Engineer: The target is the Knr4/Smi1-like domain-containing protein from Dysgonomonas: MKNNQVVFNGIHDGKMTLPKDFAVLFPKMTRLLDKAYKVEFTLNGNQRFRQYIWTLNGGSTIGWLCKLEHCVPQGRNIIPEHILLSQNMGGIVEYWLEDNTMEAESFIDANQFTFSLVDSTVGIGGWEQNYADECKLQGIEPMDTSDFLTFALEANGNTTFYNHKTKEVFVYLHDDYSPFEITPHKGHPLCTIYQYDKAPTFVDFVETLAGQWLQVIESKN
The starting binder, and so the first reference: MSEFLREFLEEIRDKTDTPEDRVKIAEDFLTKSGKVFTESQIHKLFLDLIAAKNYEDVKEILIKAYN

Here is the predicted structure of the unmutated complex.
């Protein structure tokens, strides 16, 4: 018996109505999402997905496949901004960029997921022991990783997370590489916790991501 | 090539130009092919079809998905 096979329940109207507080909090994301051709489908009667499709000037497409999540997981300190984002936009589980042989630089490049509530976990995404060990080697007091929520995972294992009390965003860069401007957090060991210079909070991260995709859509092909 | 796939490909030959067309193709294939797919296969089918540039791309995608 093939337990991972699913029932496809068809295509549904992709019309999206964003609440007013979404547009106030995320003006760039609102502009980006408003430009998309949107289609929804359902699997197994209750797993909802939305495709966001942007057509570029040459007729090629780029887009996101998002998981639409109704329920907020219990026992996690998920900030209200993240809940608002995920319940209205969804969590990004697939994407594509057409445009030449290289993908445009964006925060979701090579991500297994971004923002999905069910996939978001307490901590720094499995790096807790490595982080503690590196801090011990350098005589640095580690932060309490229970204060964090991981909301994105790269294929190479790098993770992105926020402190639920401050809403500051951090990234674990185990290989000390990012295509974006980064700074090690407050003298922390290299190859551990960094901050994005241009996206210090969760709202900044979301709006920067929207800007990255708006730049592709609004540029000449 | 199966009789279904041959007939399906002929039916869609001149209906592949827009992302709306290709979304419709994905829906029709998933509902009419008689095959059962995983979630991952359905995601890939939609992504590949929406990103396709022409009929030959669409044809190659559907042959691979059907087999």
């Amino acid at each position: 018996m093939k337990n991972n096979q699913v029932v496809f329940n068809g295509i549904h109207d992709g019309k999206m109505t964003l609440p007013k507080d979404f547009a106030v909090l995320f003006p760039k994301m609102t502009r980006l999402l408003d430009k998309a051709y949107k289609v929804e489908f359902t699997l197994n009667g209750n797993q909802r997905f939305r495709q966001y499709i942007w057509t570029l000037n040459g007729g090629s497409t780029i887009g996101w496949l998002c998981k639409l999540e109704h329920c907020v997981p219990q026992g996690r300190n998920i900030i209200p901004e993240h809940i608002l984002l995920s319940q209205n936009m969804g969590g990004i589980v697939e994407y594509w960029l057409e445009d030449n042989t290289m993908e445009a630089e964006s925060f979701i490049d090579a991500n297994q997921f971004t923002f999905s509530l069910v996939d978001s976990t307490v901590g720094i995404g499995g790096w807790e022991q490595n982080y503690a060990d590196e801090c011990k080697l350098q005589g640095i007091e580690p932060m309490d990783t229970s204060d964090f929520l991981t909301f994105a995972l790269e294929a190479n294992g790098n993770t992105t997370f926020y402190n639920h009390k401050t809403k500051e965003v951090f990234v674990y860069l185990h290989d000390d590489y990012s295509p974006f401007e980064i700074t090690p957090h407050k003298g922390h060991p290299l190859c551990t916790i960094y901050q994005y210079d241009k996206a210090p909070t969760f709202v900044d991260f979301v709006e920067t991501l929207a800007g990255q995709w708006l730049q592709v859509i609004e540029s000449k092909n | 090539m199966s009789e279904f796939l041959r007939e399906f490909l002929e039916e869609i030959r001149d209906k592949t130009d827009t992302p709306e067309d290709r979304v419709k193709i994905a829906e029709d294939f998933l509902t009419k092919s008689g095959k059962v797919f995983t979630e991952s296969q359905i995601h890939k089918l939609f992504l590949d079809l929406i990103a396709a540039k022409n009929y030959e791309d669409v044809k190659e995608i559907l042959i691979k998905a059907y087999n």
The structures here are modelled, and every ranking comes from computed interface scores, not from binding measured in a laboratory. Round one is p.Glu20Arg, on the binder's helix 2. How does it fare?

Analyst: It ranks far lower than the reference, which stays as it is. Binder Glu20 hardly meets target Tyr37, while Arg20 lies against that ring. The mutation therefore gains a contact and still loses rank; the contacts don't explain why.

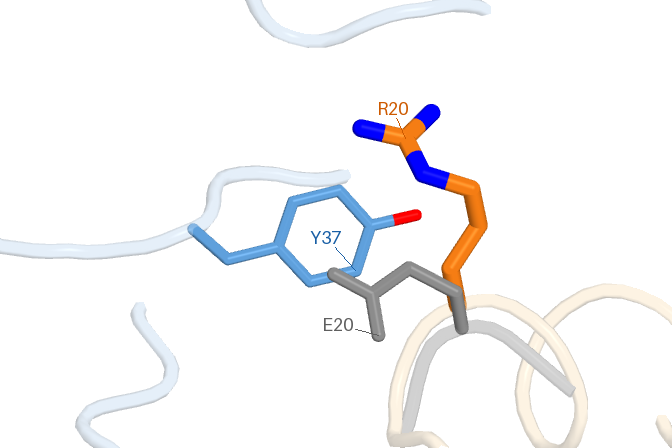
Close-up of p.Glu20Arg near target Tyr37, with the old side chain gray, the new one orange and the target blue. Each close-up shows one of several predicted models, with close polar atoms joined by dashes; only those that persist from model to model count as bonds in the text.

Engineer: Next, against the same reference, p.Leu30Met/p.Ile42His. One residue is on helix 2, the other on helix 3.

Analyst: The pair is far inferior by the score, and neither mutation is kept. In the reference, Leu30 covers target Phe8, and Ile42 sits against Phe8 and Phe41. The model offers no reliable placement for Met30 or His42. Polar histidine probably suits that oily patch poorly, but the round can't separate the two mutations.

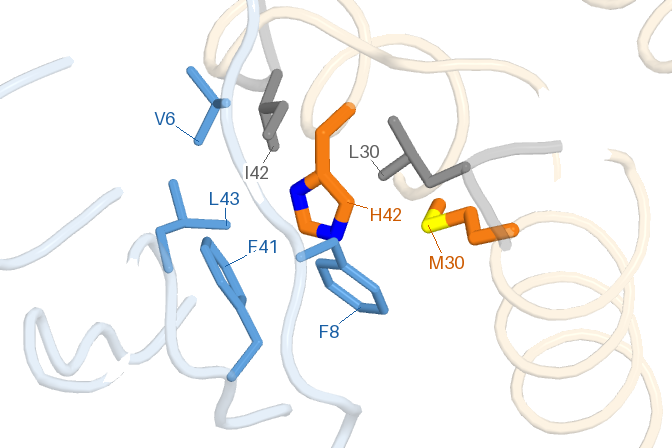
Close-up of p.Leu30Met/p.Ile42His with target residues Val6, Phe8, Phe41 and Leu43.

Engineer: What about p.Leu30Phe/p.Phe46Leu, which puts a phenylalanine on helix 2 and takes one from helix 3?

Analyst: It ranks level with the reference, so the reference stays. Phe30 keeps Leu30's contact with target Phe8 and adds Ile11. Phe46 had touched Phe8, Ile11 and Phe41; Leu46 touches Ile11 and Gln51. Since both new side chains are hydrophobic, the gains and losses may roughly cancel. Neither swap is tested alone.

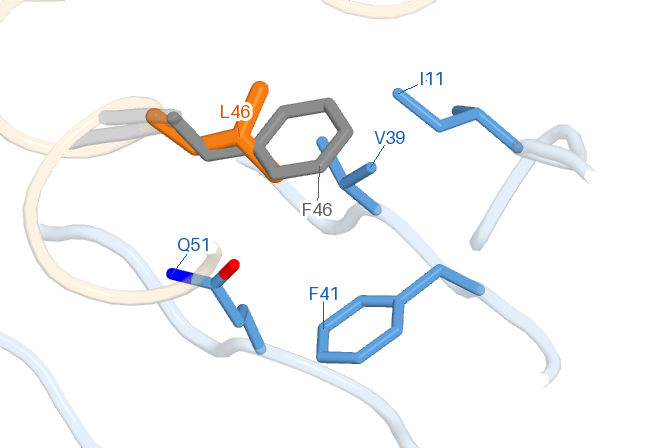
Close-up of p.Phe46Leu with target residues Ile11, Val39, Phe41 and Gln51, the old binder laid onto the new pose.

Engineer: Round four is p.Glu39Asp, at the start of helix 3. The charge stays and the side chain shortens.

Analyst: That ranks far lower, and Glu39 stays. Glu39 rests on target Leu43 and Phe49; Asp39 keeps Phe49, loses Leu43 and picks up Leu65. Nearby, the backbone pairing between binder Phe37 and target Val6 disappears, as do Thr38's contact with Asn4 and Phe46's with Phe41. With charge unchanged, the shorter side chain is the likeliest cause.

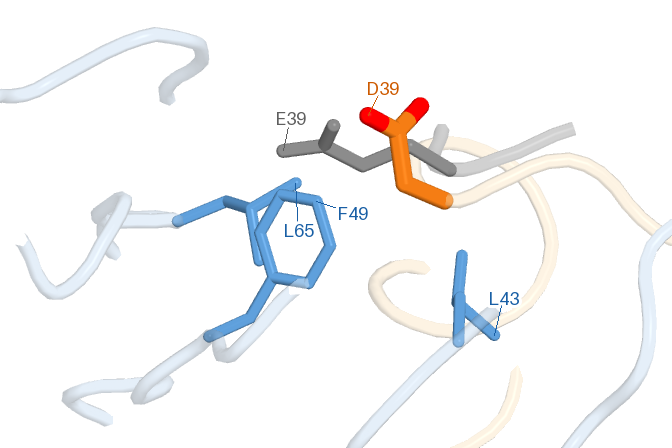
Close-up of p.Glu39Asp with target residues Leu43, Phe49 and Leu65, the old binder laid onto the new pose.

Engineer: Now p.Glu20Gln/p.Ile50Thr, one on helix 2 and one late in helix 3.

Analyst: This one is superior by the score, and both mutations enter the reference. Gln20 now rests on target Tyr37. Ile50 had only Ile53; Thr50 keeps it, adds Trp96, and hydrogen-bonds to Gln51, while its backbone bonds to Thr61. A small polar side chain plausibly suits this mixed surface, though the credit is shared with Gln20.

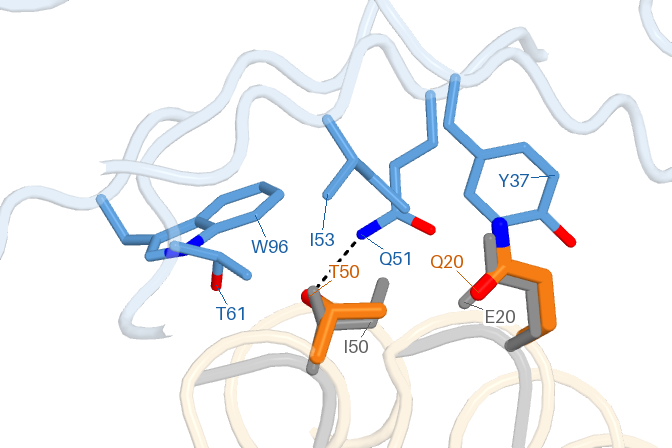
Close-up of p.Glu20Gln/p.Ile50Thr with target residues Tyr37, Gln51, Ile53, Thr61 and Trp96.

Engineer: With Gln20 and Thr50 in place, try p.Arg22Asn/p.Leu30Arg, both on helix 2.

Analyst: The result is far inferior by the score; the reference is unchanged. Arg22 has only a marginal contact with target Thr61, whereas Leu30 covers Phe8. Neither replacement is placed reliably. Putting a charged arginine where a hydrophobic side chain met Phe8 is the likelier problem, but the pair isn't separated.

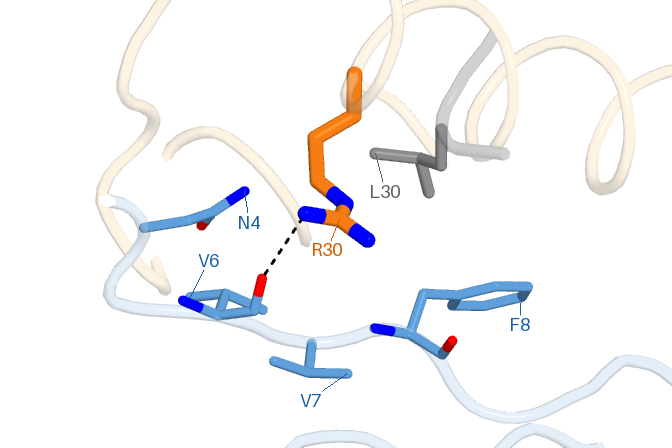
Close-up of p.Leu30Arg with target residues Asn4, Val6, Val7 and Phe8.

Engineer: And p.Gln20Asn/p.Phe37Tyr/p.Ala51Lys/p.Lys53Ala, spread over helix 2, the loop before helix 3, the end of helix 3 and the loop after it?

Analyst: The set ranks far lower, so none of it is carried forward. The reference has Gln20 on target Tyr37, Phe37 paired backbone to backbone with Val6, Ala51 on Trp96, and Lys53 in a salt bridge with Glu98. The model gives no dependable view of the replacements. Alanine can't form that salt bridge, which may contribute, but four mutations are tangled together.

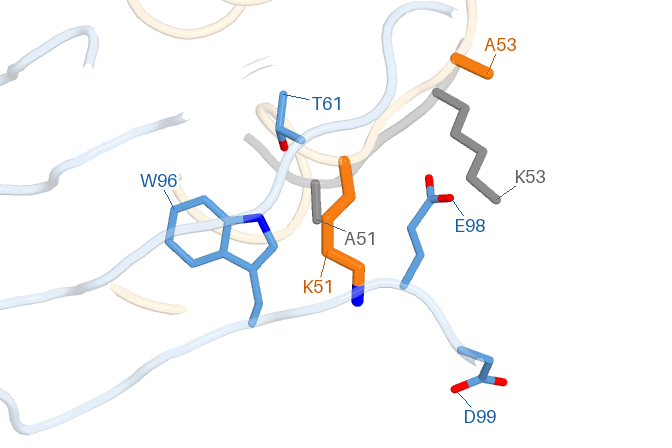
Close-up of p.Ala51Lys/p.Lys53Ala with target residues Thr61, Trp96, Glu98 and Asp99.

Engineer: Back on helix 3, consider p.Ile42Gly/p.Phe46Arg.

Analyst: It is far inferior by the score, and the reference holds. Ile42 packs against target Phe41 and Leu43. Phe46 covers Phe8, Ile11 and Phe41, and its backbone bonds to Gln51. The new residues have no trustworthy placement. Together they remove two hydrophobic side chains from a hydrophobic patch, a reasonable explanation for the drop.

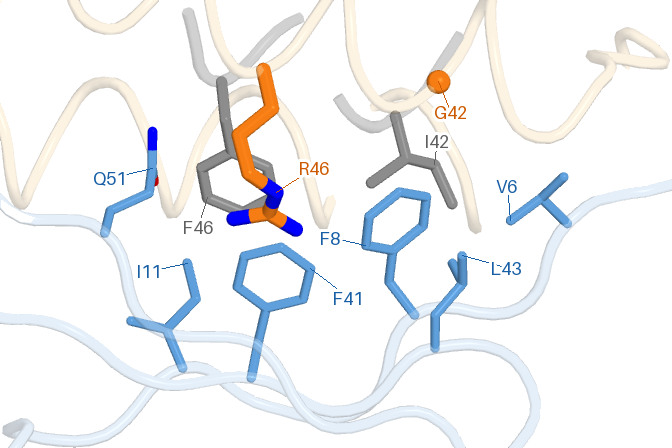
Close-up of p.Ile42Gly/p.Phe46Arg with target residues Val6, Phe8, Ile11, Phe41, Leu43 and Gln51.

Engineer: A gentler-looking pair: p.Glu27Asp on helix 2 with p.Phe46Tyr on helix 3.

Analyst: Even so, it ranks far lower, and both original residues stay. Glu27 touches target Phe8 and Ile11 and hydrogen-bonds to the backbone of Ile11. Phe46 makes the contacts just described. The variant's own contacts can't be read with confidence. Aspartate's shorter reach or tyrosine's added hydroxyl could be at fault; this round can't say which.

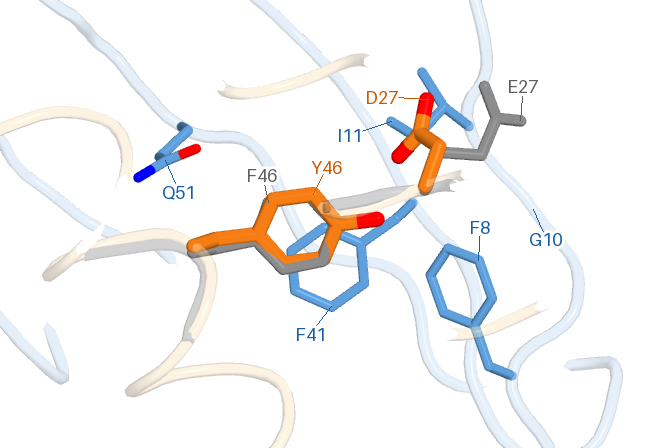
Close-up of p.Glu27Asp/p.Phe46Tyr with target residues Phe8, Gly10, Ile11, Phe41 and Gln51, the variant laid onto the earlier design's pose.

Engineer: Then p.Pro19His/p.Glu39Lys. Position 39 keeps a long side chain but reverses its charge.

Analyst: The score puts it level with the reference, which doesn't change. His19 keeps Pro19's contact with target Tyr37 but loses Ile53. Glu39 touches Leu43; Lys39 adds Phe49, Leu65 and the acidic Glu94. Attraction to Glu94 may help offset losses elsewhere, such as Gln20's contact with Tyr37, as the binder shifts.

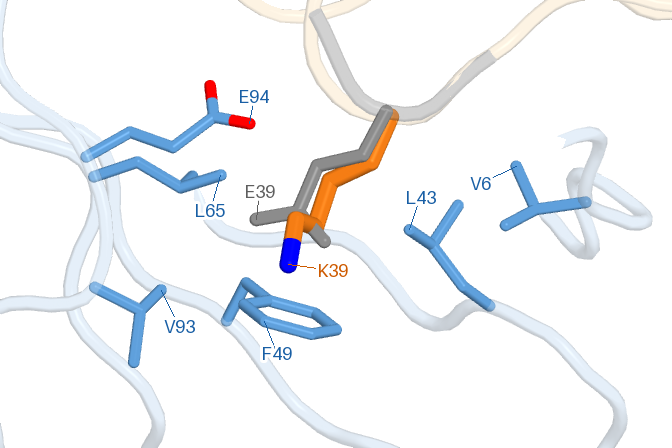
Close-up of p.Glu39Lys with target residues Val6, Leu43, Phe49, Leu65, Val93 and Glu94, the old binder laid onto the new pose.

Engineer: p.His43Phe is a single mutation in the middle of helix 3. What happens?

Analyst: It is superior by the score, and Phe43 joins the reference. His43 lies on target Phe41, Phe49 and Leu65. As the binder shifts, Phe43 keeps Leu65 and reaches Gln51, Gly63, Trp64, Glu94, Tyr95 and Trp96, with its backbone bonded to Gln51. A larger, less polar ring probably suits this aromatic-rich area better.

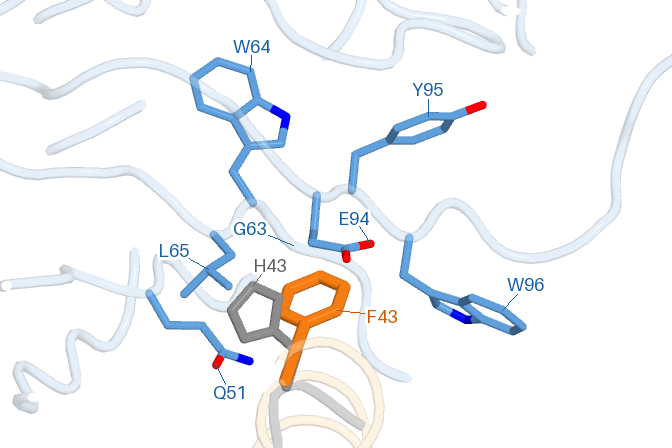
Close-up of p.His43Phe with target residues Gln51, Gly63, Trp64, Leu65, Glu94, Tyr95 and Trp96, the old binder laid onto the new pose.

Engineer: Now p.Glu27Gln alone. The size is nearly the same, but the charge is gone.

Analyst: It ranks far lower, and Glu27 stays. Gln27 still touches target Ile11, but it loses Phe8 and the hydrogen bond to Ile11's backbone. The binder also shifts, and Val23 comes away from Tyr37. With size almost constant, the lost charge is the likely root, perhaps through a weaker hydrogen bond.

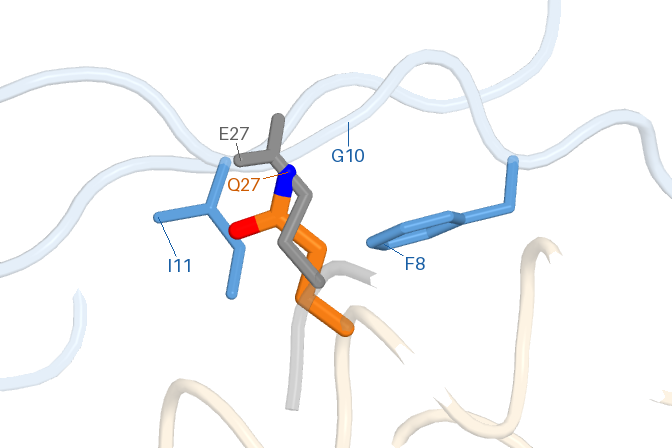
Close-up of p.Glu27Gln with target residues Phe8, Gly10 and Ile11.

Engineer: Next comes p.Val36Lys/p.Glu39Ile/p.Thr50Pro/p.Ala51Gly, from the loop to the far end of helix 3.

Analyst: There is no real change in rank, and none of the four is kept. Lys36 stays on target Gln5 and adds a backbone hydrogen bond. Ile39 gives up Glu39's salt bridge with Lys2, but also its uncomfortable closeness to the like-charged Glu94. Pro50 and Gly51 make only slight contact. Those electrostatic changes may partly balance.

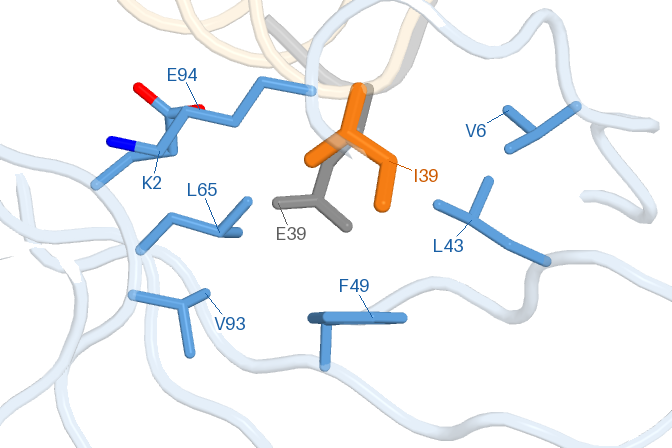
Close-up of p.Glu39Ile with target residues Lys2, Val6, Leu43, Phe49, Leu65, Val93 and Glu94.

Engineer: What does p.Glu39Tyr/p.Phe43His do, with histidine returning at position 43?

Analyst: The pair is far inferior by the score, so Glu39 and Phe43 remain. Tyr39 touches target Leu65 and Glu94 but loses the salt bridge with Lys2 and the contacts with Leu43 and Phe49. His43 gains a hydrogen bond to Glu94 yet leaves Gly63, Trp64 and Trp96. Lost hydrophobic contact may outweigh that bond, though the two effects are mixed.

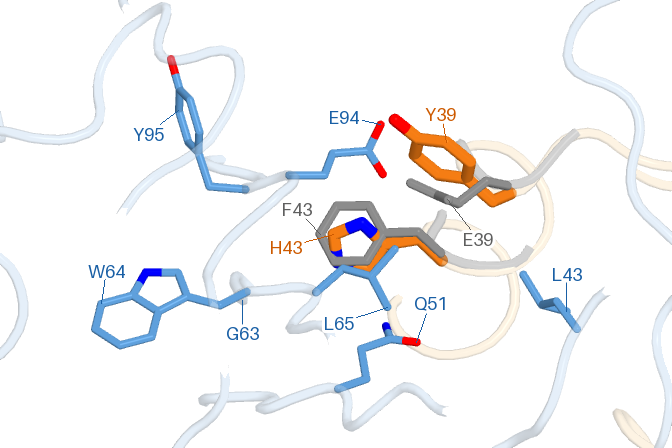
Close-up of p.Glu39Tyr/p.Phe43His with target residues Leu43, Gln51, Gly63, Trp64, Leu65, Glu94 and Tyr95.

Engineer: And p.Glu10Asp/p.Gln20Glu/p.Thr31Leu/p.Thr50Val? Position 10 is on helix 1, and position 20 regains its starting residue.

Analyst: This set is superior by the score, and all four mutations enter the reference. Residue 10 has no lasting target contact either way. Glu20 settles on target Tyr37, Leu31 stays on Phe8, and Val50 keeps Ile53 and Thr61. More hydrophobic side chains at 31 and 50 plausibly suit those neighbors, but no single mutation can claim the gain.

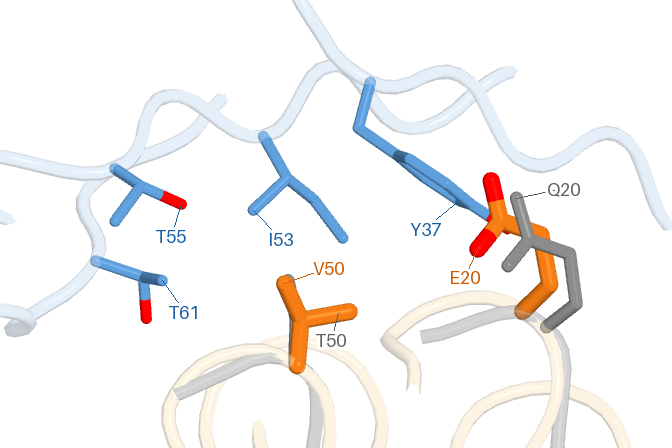
Close-up of p.Gln20Glu/p.Thr50Val with target residues Tyr37, Ile53, Thr55 and Thr61.

Engineer: Against that reference, p.Val23Leu/p.Glu27Phe/p.Val50Tyr/p.Ala51Thr adds bulk on helices 2 and 3.

Analyst: It ranks far lower, and nothing is carried forward. Leu23 trades target Val39 for Ile11. Phe27 touches Val6 and Phe8 but loses Ile11 and the bond to its backbone. Tyr50 adds Tyr37, and Thr51 stays on Thr61. Leu30 and Leu31 both come off Phe8. Losing Glu27's polar bond may matter most, but the four changes arrive together.

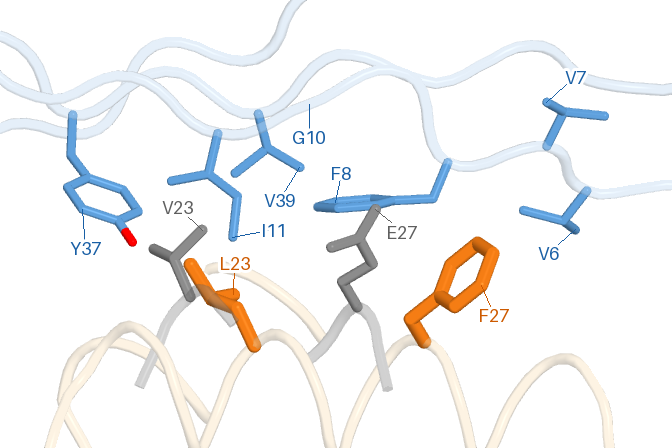
Close-up of p.Val23Leu/p.Glu27Phe with target residues Val6, Val7, Phe8, Gly10, Ile11, Tyr37 and Val39.

Engineer: Which design stands as the overall best?

Analyst: The reference carrying Asp10, Leu31, Phe43 and Val50, with Glu20 as at the start. It ranks far higher than the starting design, and its modelled interface is confident: MSEFLREFLDEIRDKTDTPEDRVKIAEDFLLKSGKVFTESQIFKLFLDLVAAKNYEDVKEILIKAYN

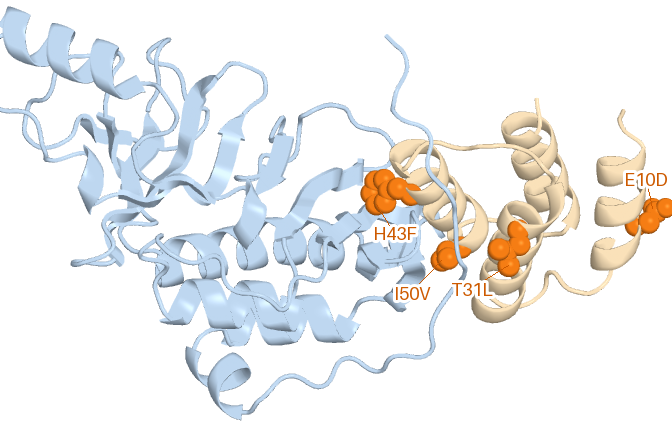
The whole final complex, with the target pale blue, the binder pale orange and the side chains that differ from the start as orange spheres.

Engineer: So what does this target want from a binder?

Analyst: The predictions favor a hydrophobic face with one well-placed acid. Binder positions 30, 42 and 46 cover target Phe8, Ile11 and Phe41. Leucine, isoleucine and phenylalanine serve there, and leucine and phenylalanine can trade places between 30 and 46 at no clear cost. Polar, charged or stripped-down replacements appear only in sets that fall far, so avoiding them is sensible, though not proven residue by residue.

Position 27 wants glutamate, bonded to the backbone of Ile11. Glutamine alone fails badly in the ranking, and aspartate and phenylalanine appear only in sets that do too.

Position 43 favors phenylalanine against Trp64, Leu65, Tyr95 and Trp96; that gain is isolated. Position 39 is subtler: aspartate alone ranks far lower, while lysine and isoleucine hold level within sets. Position 20 accepts glutamate or glutamine, but arginine alone is strongly disfavored. Position 50 does well with threonine or valine beside Ile53 and Thr61, always in company with other mutations.

The broader lesson is that a new contact doesn't guarantee a better rank. The predictions favor keeping the hydrophobic core and Glu27's bond, then improving the surroundings.